# Tuning an antibody Fv against ribonuclease VapC

Target, ribonuclease VapC: MSVLVDTSVWVDHFRRPLPALIQLLRSDNVLTHPLVMLELACGTPPEPRARTLGDLALLRQTRLAMPGEVADWIERERLYGRGCGAVDCSLLASVLLTASTRLWTRDRRLAELAEQFGVHYVPPDLP

Starting antibody Fv: VH: QVQLQESGAGLVKPSETLSLTCGVAGGSISGNWWSWIRQPPGKGLEWIGEIYHDGSTNYNPSLKSRVTISVDTSKSQFSLKLSSVTAADTAVYYCARSDIGIYGILGFLYWGQGTLVTVSS VL: DIQMTQSPSILSASVGDRVTITCRASQSILSLLAWYQQKPGKAPTLVIYDATTLQSGVPSRFSGTESGTEFTLTISSLQPDDFATYYCQQNYDPPLTFGQGTKLEIK

Folding the sequences together gives this model.
């Protein structure tokens, strides 16, 4: 089982390390996505930026739902007008294309959608 | 490279407040935690506390009632105040930056050179 | 609070010796352990992070190991520059805590 970790979780982790994320990273179960990478690059990742972004880029990627595929999926599932943006839908659609993969997010609306589709990752409690 | 420098009075009277400032050069104050660490002469290292650029702090519970750490991002500085000092607070005081990787906090790579503060009447 | 118990407190050795310093955490710290070297009158310097990773510029004679909550720092062939005090430190959860130190002295 692999986990796509969204931007909100990475931001939390960089502020204070998350034990569940450390364990996933050490077992090679964390996936990335170009849109997550882009959002992190727009922020203030730990310095030096090049090392942090480079290390993230070495993580395996989900399959990538293309914009047209995401748009078709939004129409089929009637996801429009529910407060989730293009990035959120692209991440969720990409998780759904990727076998044995779940989505870890701090965004409540995206988490609810991920749960609706059976792919929400709930981290275990750790000491 | 990032450089840290402690400044402040080296002599403080008992019951008064110890006050130090750390200047940060060669890097951004954002994106990292900034710590104060002390070492009494001939003894080990004690972590005092840390601050993030948004003003969030964590303090050593043994000192929490007497410690205030603050940050001024416009001056690239953070500071320590330790109230009600006694002779037991005599130590070399260091400022330091936590180095962070995707796997978590790596440790303190960048330290100031340290400043001795003596508590004496 | 996570206690770091370091042993020995003092270690006497000769140039060329293999020396090992041990640090035990009171709970799991997920490899978030650093080793520092400190010479008199100087700030500590980072030697090892993530329990086993050598900091840039540190000689390869230094190494770290991890087994559960037990961590070691080993110097494979002691050099004159290595006589110093060594501290372990956990980075897992505040308050961030140090071992009490190991003074490595000339025999």
């Amino acid at each position: 089982m692999s986990v796509l970790v969204d931007t909100s979780v990475w931001v939390d982790h960089f502020r204070r390390p998350l034990p569940a994320l450390i364990q996933l990273l050490r077992s090679d179960n964390v996936l990335t996505h170009p849109l997550v990478m882009l959002e992190l690059a727009c922020g203030t990742p730990p310095e030096p930026r090049a090392r942090t972004l480079g290390d993230l880029a070495l993580l395996r990627q989900t399959r990538l739902a293309m914009p047209g595929e995401v748009a078709d999926w939004i129409e089929r599932e009637r996801l429009y007008g529910r407060g989730c943006g293009a990035v959120d839908c692209s991440l969720l659609a990409s998780v759904l294309l990727t076998a044995s993969t779940r989505l870890w997010t701090r965004d409540r609306r995206l988490a609810e959608l991920a749960e609706q589709f059976g792919v929400h990752y709930v981290p275990p409690d750790l000491p | 490279q990032v450089q840290l420098q402690e400044s402040g009075a080296g002599l403080v009277k008992p019951s008064e407040t110890l006050s130090l400032t750390c200047g940060v050069a060669g890097g951004s104050i954002s994106g990292n935690w900034w710590s104060w660490i002390r070492q009494p002469p001939g003894k080990g290292l004690e972590w005092i506390g840390e601050i993030y650029h948004d003003g969030s702090t964590n303090y050593n519970p043994s000192l929490k009632s007497r410690v205030t750490i603050s940050v001024d991002t416009s001056k690239s500085q953070f500071s320590l105040k330790l109230s009600s000092v006694t002779a037991a607070d005599t130590a070399v005081y260091y400022c330091a930056r936590s180095d962070i990787g995707i796997y978590g906090i790596l440790g303190f790579l960048y330290w100031g050179q340290g400043t001795l503060v003596t508590v004496s009447s | 609070d996570i206690q770091m118990t370091q042993s020995p407190s003092i270690l006497s050795a000769s140039v060329g010796d293999r020396v090992t310093i041990t640090c035990r955490a009171s709970q799991s710290i997920l490899s978030l352990l650093a080793w520092y070297q400190q010479k008199p009158g100087k700030a500590p310097t980072l030697v090892i992070y993530d329990a086993t990773t050598l900091q840039s510029g540190v000689p390869s004679r230094f190494s770290g190991t991890e087994s559960g909550t037990e961590f070691t720092l080993t110097i494979s062939s002691l050099q004159p520059d290595d006589f110093a005090t060594y501290y372990c430190q956990q980075n897992y959860d505040p308050p961030l805590t140090f071992g009490q130190g190991t003074k490595l002295e000339i025999k």

The site spans two stretches of VapC, Trp10 to Arg26 and Thr44 to Leu56. It mixes nonpolar residues, including Phe14, Pro19, Leu25 and Leu56, with the positively charged Arg15, Arg16, Arg26 and Arg51. The antibody's CDR-H3 loop touches both stretches. Numbering runs sequentially along each chain, not by an antibody scheme.

All structures and binding changes here are computed, with none measured in the lab. Each variant is built on and compared with the baseline, the best design so far.

## Isoleucine in place of heavy-chain Gly104

Given this CDR-H3 substitution, the variant is expected to bind less well than the baseline. Glycine only grazes the target's His13 and Pro17, and isoleucine finds no lasting contact. The loop may need glycine's small size or flexibility, and Gly104 stays.

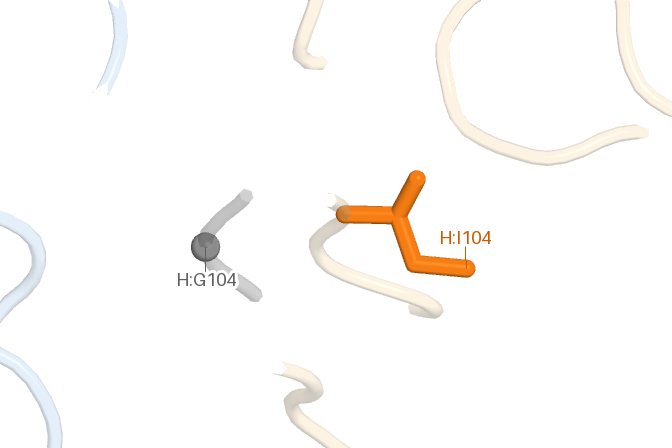
Heavy-chain Gly104 (gray) and isoleucine (orange), with the old binder laid onto the new pose and no target residue (blue in other close-ups) near enough to draw. Dashes in these pictures mark polar contacts in a single prediction; only those that persist from model to model count as bonds in the text.

## Phenylalanine in place of light-chain Tyr92

The predicted outcome is essentially unchanged affinity. Phenylalanine still rests against the target's Pro19 but lacks tyrosine's hydrogen bond to the backbone of Pro127, suggesting that bond is dispensable. Heavy-chain Asp99 also loses its salt bridge to the target's Arg51. The baseline keeps tyrosine.

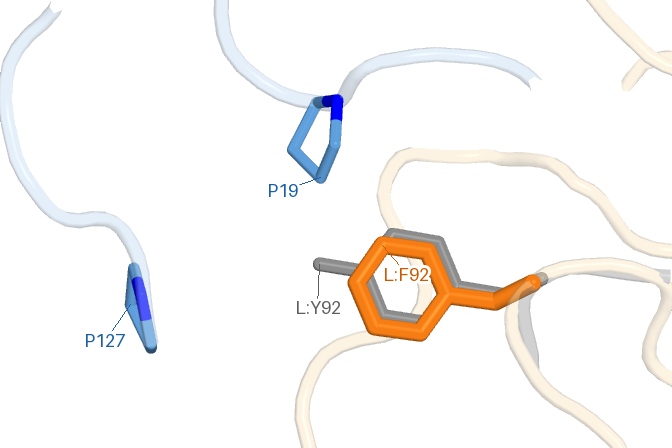
Phenylalanine in place of light-chain Tyr92, with the target's Pro19 and Pro127.

## Tryptophan in place of heavy-chain Tyr52

This substitution reinforces the modelled interaction. Both rings lie against the target's Arg15, but tryptophan's broader face may better suit arginine's flat, charged tip. Heavy-chain Ile100 also gains contact with the target's Phe14. Trp52 joins the baseline.

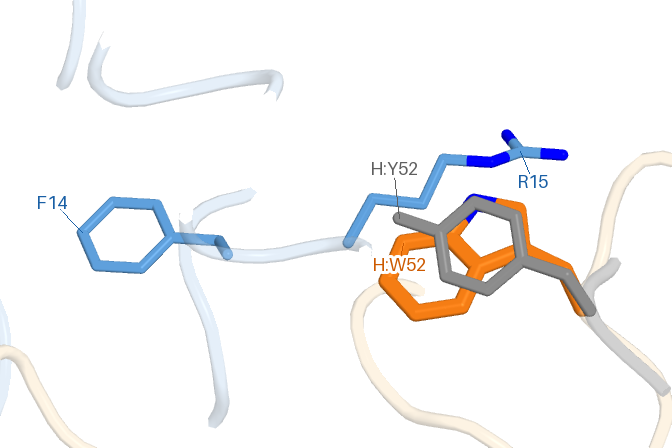
Tryptophan in place of heavy-chain Tyr52, with the target's Phe14 and Arg15.

## Serine in place of heavy-chain Asp54, leucine in place of heavy-chain Tyr103

In a word, the prediction for this pair is worse. Serine gives up aspartate's salt bridge to the target's Arg15, while leucine preserves tyrosine's contact with the target's Leu25. The missing charge pair is the likelier cause, though the substitutions are not tested separately. Neither is kept.

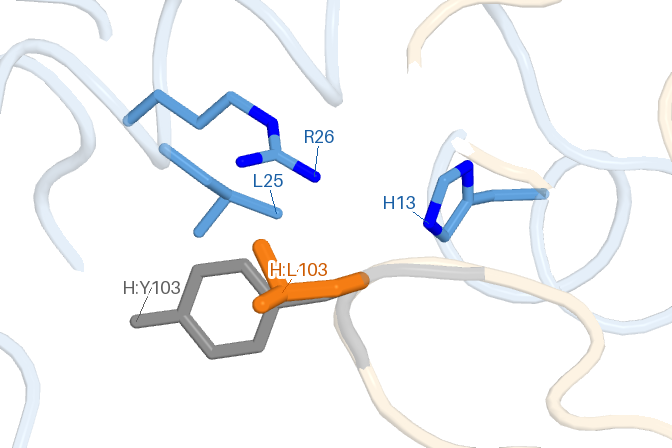
Leucine in place of heavy-chain Tyr103, with the target's His13, Leu25 and Arg26.

## Isoleucine in place of heavy-chain Trp33, glutamate in place of light-chain Leu30

With these substitutions, predicted binding goes down. Trp33 leans on the target's Arg15 and hydrogen-bonds to its backbone, and isoleucine does neither. Glu30 has a backbone hydrogen bond with the target's Arg26 but lacks leucine's contact with Pro19.

The antibody also shifts. Heavy-chain Trp52 and His53 find new contacts, but heavy-chain Asp54 and Ser56 let go of the target's Arg15. Disrupting that cluster plausibly hurts, although either substitution could be responsible. Both are dropped.

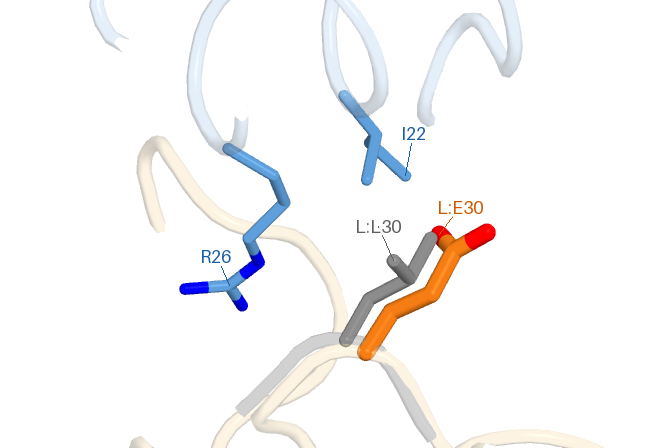
Glutamate in place of light-chain Leu30, with the target's Ile22 and Arg26 and the old binder laid onto the new pose.

## Glutamate in place of heavy-chain Tyr103, phenylalanine in place of light-chain Tyr92

This variant is expected to roughly equal the baseline. Glu103 merely brushes the target's His13, Ile22 and Leu25, whereas tyrosine sits against Leu25. Phe92 maintains contact with the target's Pro19, and heavy-chain Trp33 loses its packing against Arg15. Position 103 thus looks tolerant, which points further toward Asp54 as the source of the earlier loss. The baseline stands.

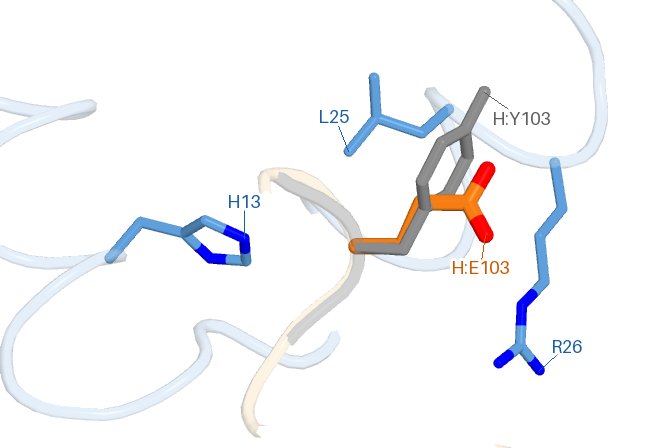
Glutamate in place of heavy-chain Tyr103, with the target's His13, Leu25 and Arg26.

## Tyrosine in place of heavy-chain Ser30, leucine in place of heavy-chain Ile102

Together, these substitutions strengthen the computed interaction. Tyr30 meets the target's Thr44, as serine does. Leu102 retains the backbone hydrogen bond to the target's His13 and contacts with Phe14, Asp55 and Leu56, though here it misses Trp10. Heavy-chain Tyr103 gains packing against the target's Arg26, while heavy-chain Trp33 loses it against Arg15.

A better shape fit is plausible, but neither substitution can claim the credit alone. Both enter the baseline.

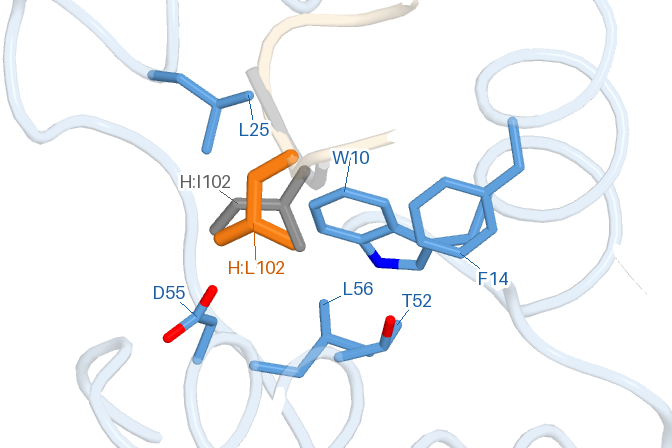
Leucine in place of heavy-chain Ile102, with the target's Trp10, Phe14, Asp55 and Leu56.

## Tyrosine in place of heavy-chain Trp52 and of light-chain Pro94

Put briefly, predicted binding is far worse. Tyr52 still meets the target's Arg15 and Tyr94 its Arg16, but light-chain Leu30 and Leu32 lose contact with the target's Ile22 and Pro17, respectively. Undoing the earlier tryptophan gain probably contributes, and replacing a rigid proline may disturb how the light chain sits. Neither substitution survives.

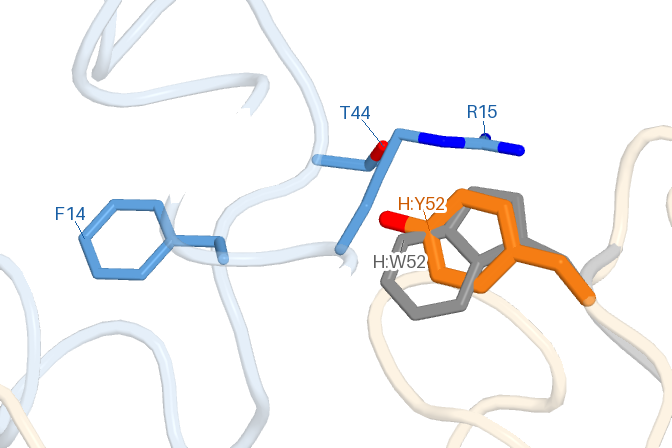
Tyrosine in place of heavy-chain Trp52, with the target's Phe14, Arg15 and Thr44.

## Glutamate in place of heavy-chain Asp99

With the longer acidic side chain, predicted binding goes up. The contacts do not explain why: aspartate forms a salt bridge with the target's Arg51, while glutamate only skims Glu47 and Arg51. Glu99 is carried forward.

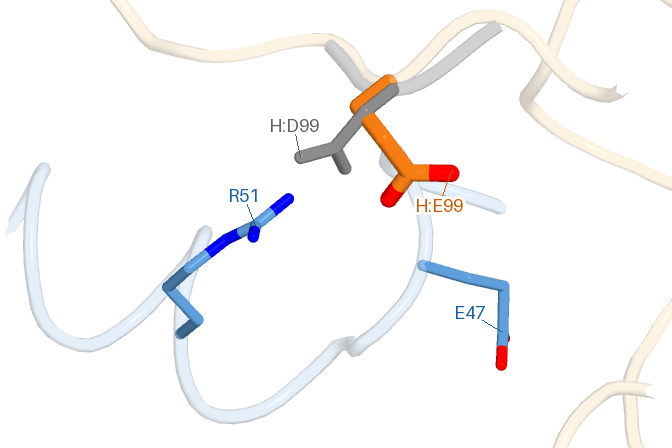
Glutamate in place of heavy-chain Asp99, with the target's Glu47 and Arg51.

## Valine in place of light-chain Leu30

Given valine here, the variant is expected to bind about as well as the baseline. The shorter residue loses the target's Pro19 but keeps contact with Ile22 and the backbone hydrogen bond to Arg26. Light-chain Ser31 adds a hydrogen bond to that arginine, perhaps compensating. Leu30 stays.

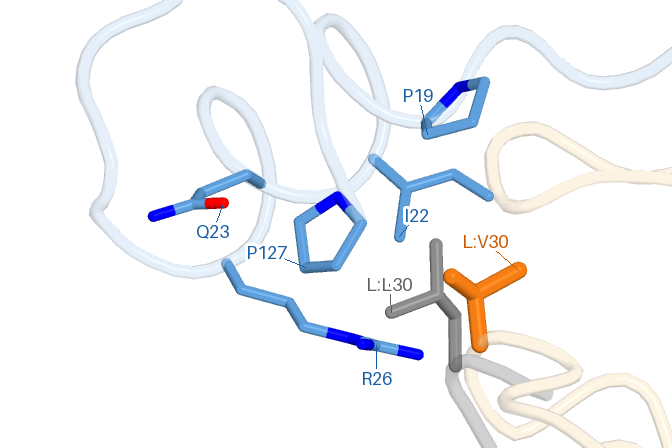
Valine in place of light-chain Leu30, with the target's Pro19, Ile22 and Arg26.

## Serine in place of heavy-chain Gly101

The prediction is no real change in affinity. Both residues make only glancing contact with the target's Phe14, so serine seems to fit without adding anything. The baseline retains glycine.

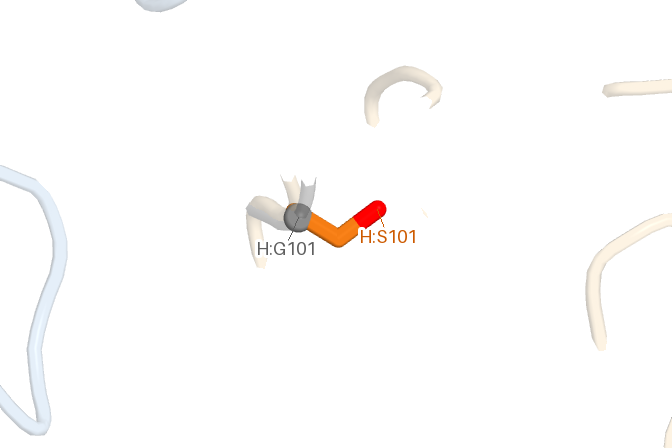
Serine in place of heavy-chain Gly101, with no target residue near enough to draw.

## Glutamate in place of heavy-chain Leu106

Owing to this substitution, the modelled interaction grows stronger. Leucine has no consistent target contact, whereas glutamate forms a salt bridge with the target's Arg51. The gain likely comes from restoring a charged partner to that arginine, which lost one when heavy-chain Asp99 was replaced. Glu106 joins the baseline.

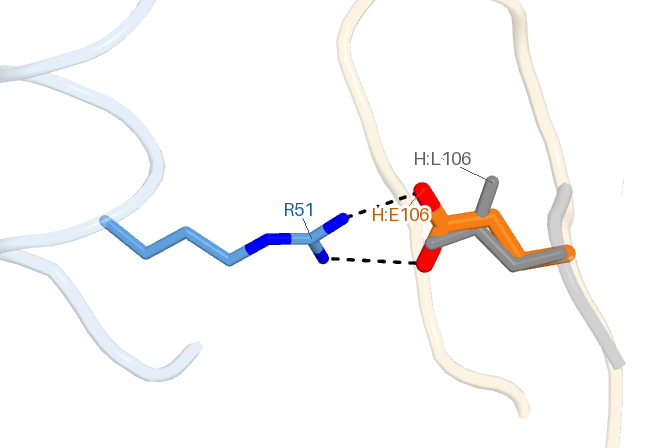
Glutamate in place of heavy-chain Leu106, with the target's Arg51.

## Tryptophan in place of heavy-chain Ile100

One word sums up the predicted binding: worse. Tryptophan keeps isoleucine's contacts with the target's Phe14 and Pro46, adding His13, Thr52 and a backbone hydrogen bond to Arg51. However, heavy-chain Leu102 trades the target's Phe14, Asp55 and Leu56 for Leu25. The bulky ring appears to displace a well-seated neighbor, and Ile100 stays.

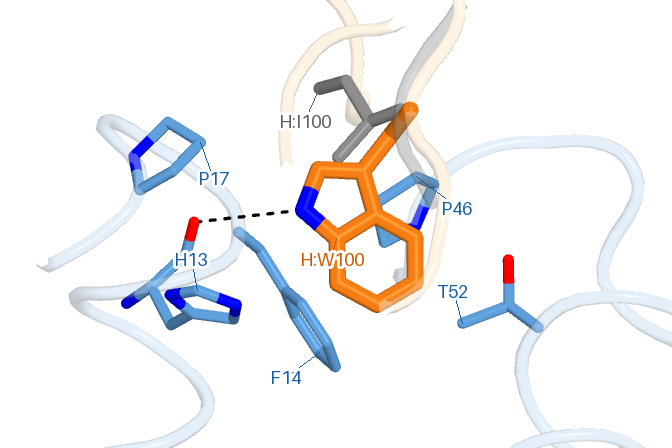
Tryptophan in place of heavy-chain Ile100, with the target's His13, Phe14, Pro46 and Thr52.

## Tryptophan in place of light-chain Tyr92

With this larger ring, predicted binding stays about level. Tryptophan reaches the target's Pro17 as well as Pro19, but the extra contact brings no clear benefit. Tyrosine remains.

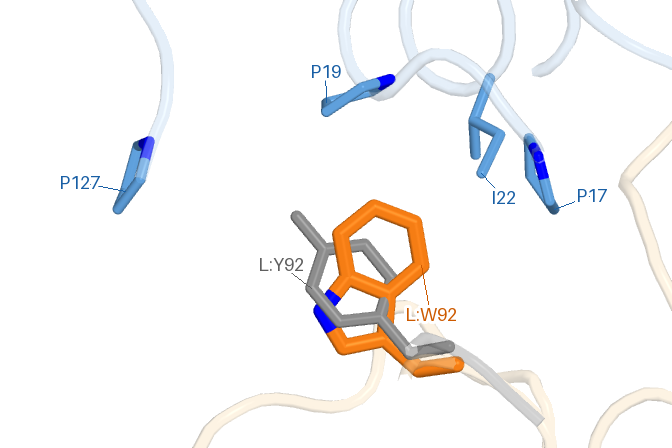
Tryptophan in place of light-chain Tyr92, with the target's Pro17, Pro19, Ile22 and Pro127.

## What VapC wants from a binder

The best design carries heavy-chain Tyr30, Trp52, Glu99, Leu102 and Glu106, with the light chain unchanged. It is predicted to bind far better than the start, and its interface is modelled with confidence.

Final Fv: VH: QVQLQESGAGLVKPSETLSLTCGVAGGSIYGNWWSWIRQPPGKGLEWIGEIWHDGSTNYNPSLKSRVTISVDTSKSQFSLKLSSVTAADTAVYYCARSEIGLYGIEGFLYWGQGTLVTVSS VL: DIQMTQSPSILSASVGDRVTITCRASQSILSLLAWYQQKPGKAPTLVIYDATTLQSGVPSRFSGTESGTEFTLTISSLQPDDFATYYCQQNYDPPLTFGQGTKLEIK

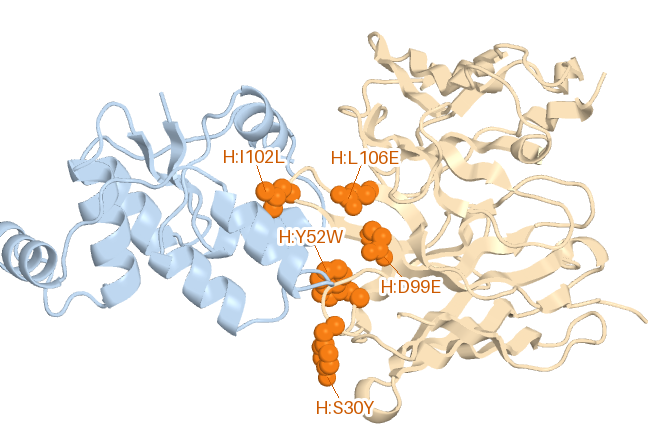
The final complex, with VapC pale blue, the antibody pale orange and side chains that differ from the start as orange spheres.

The predictions favor aromatic and acidic partners for the target's arginines. Heavy-chain Trp33, Trp52, Asp54 and Ser56 surround Arg15, while heavy-chain Glu50 and Glu106 pair with Arg16 and Arg51. Around the target's Phe14, they favor medium-sized nonpolar side chains at heavy-chain 100 and 102, with glycine nearby at 104.

The light chain covers the target's Pro19 and Ile22 with more latitude, accepting leucine or valine at 30 and any of the three tested aromatics at 92. The changes to avoid, on these predictions, are extra bulk at heavy-chain 100 or 104 and, less certainly because they come in pairs, removing Arg15's partners or replacing light-chain Pro94.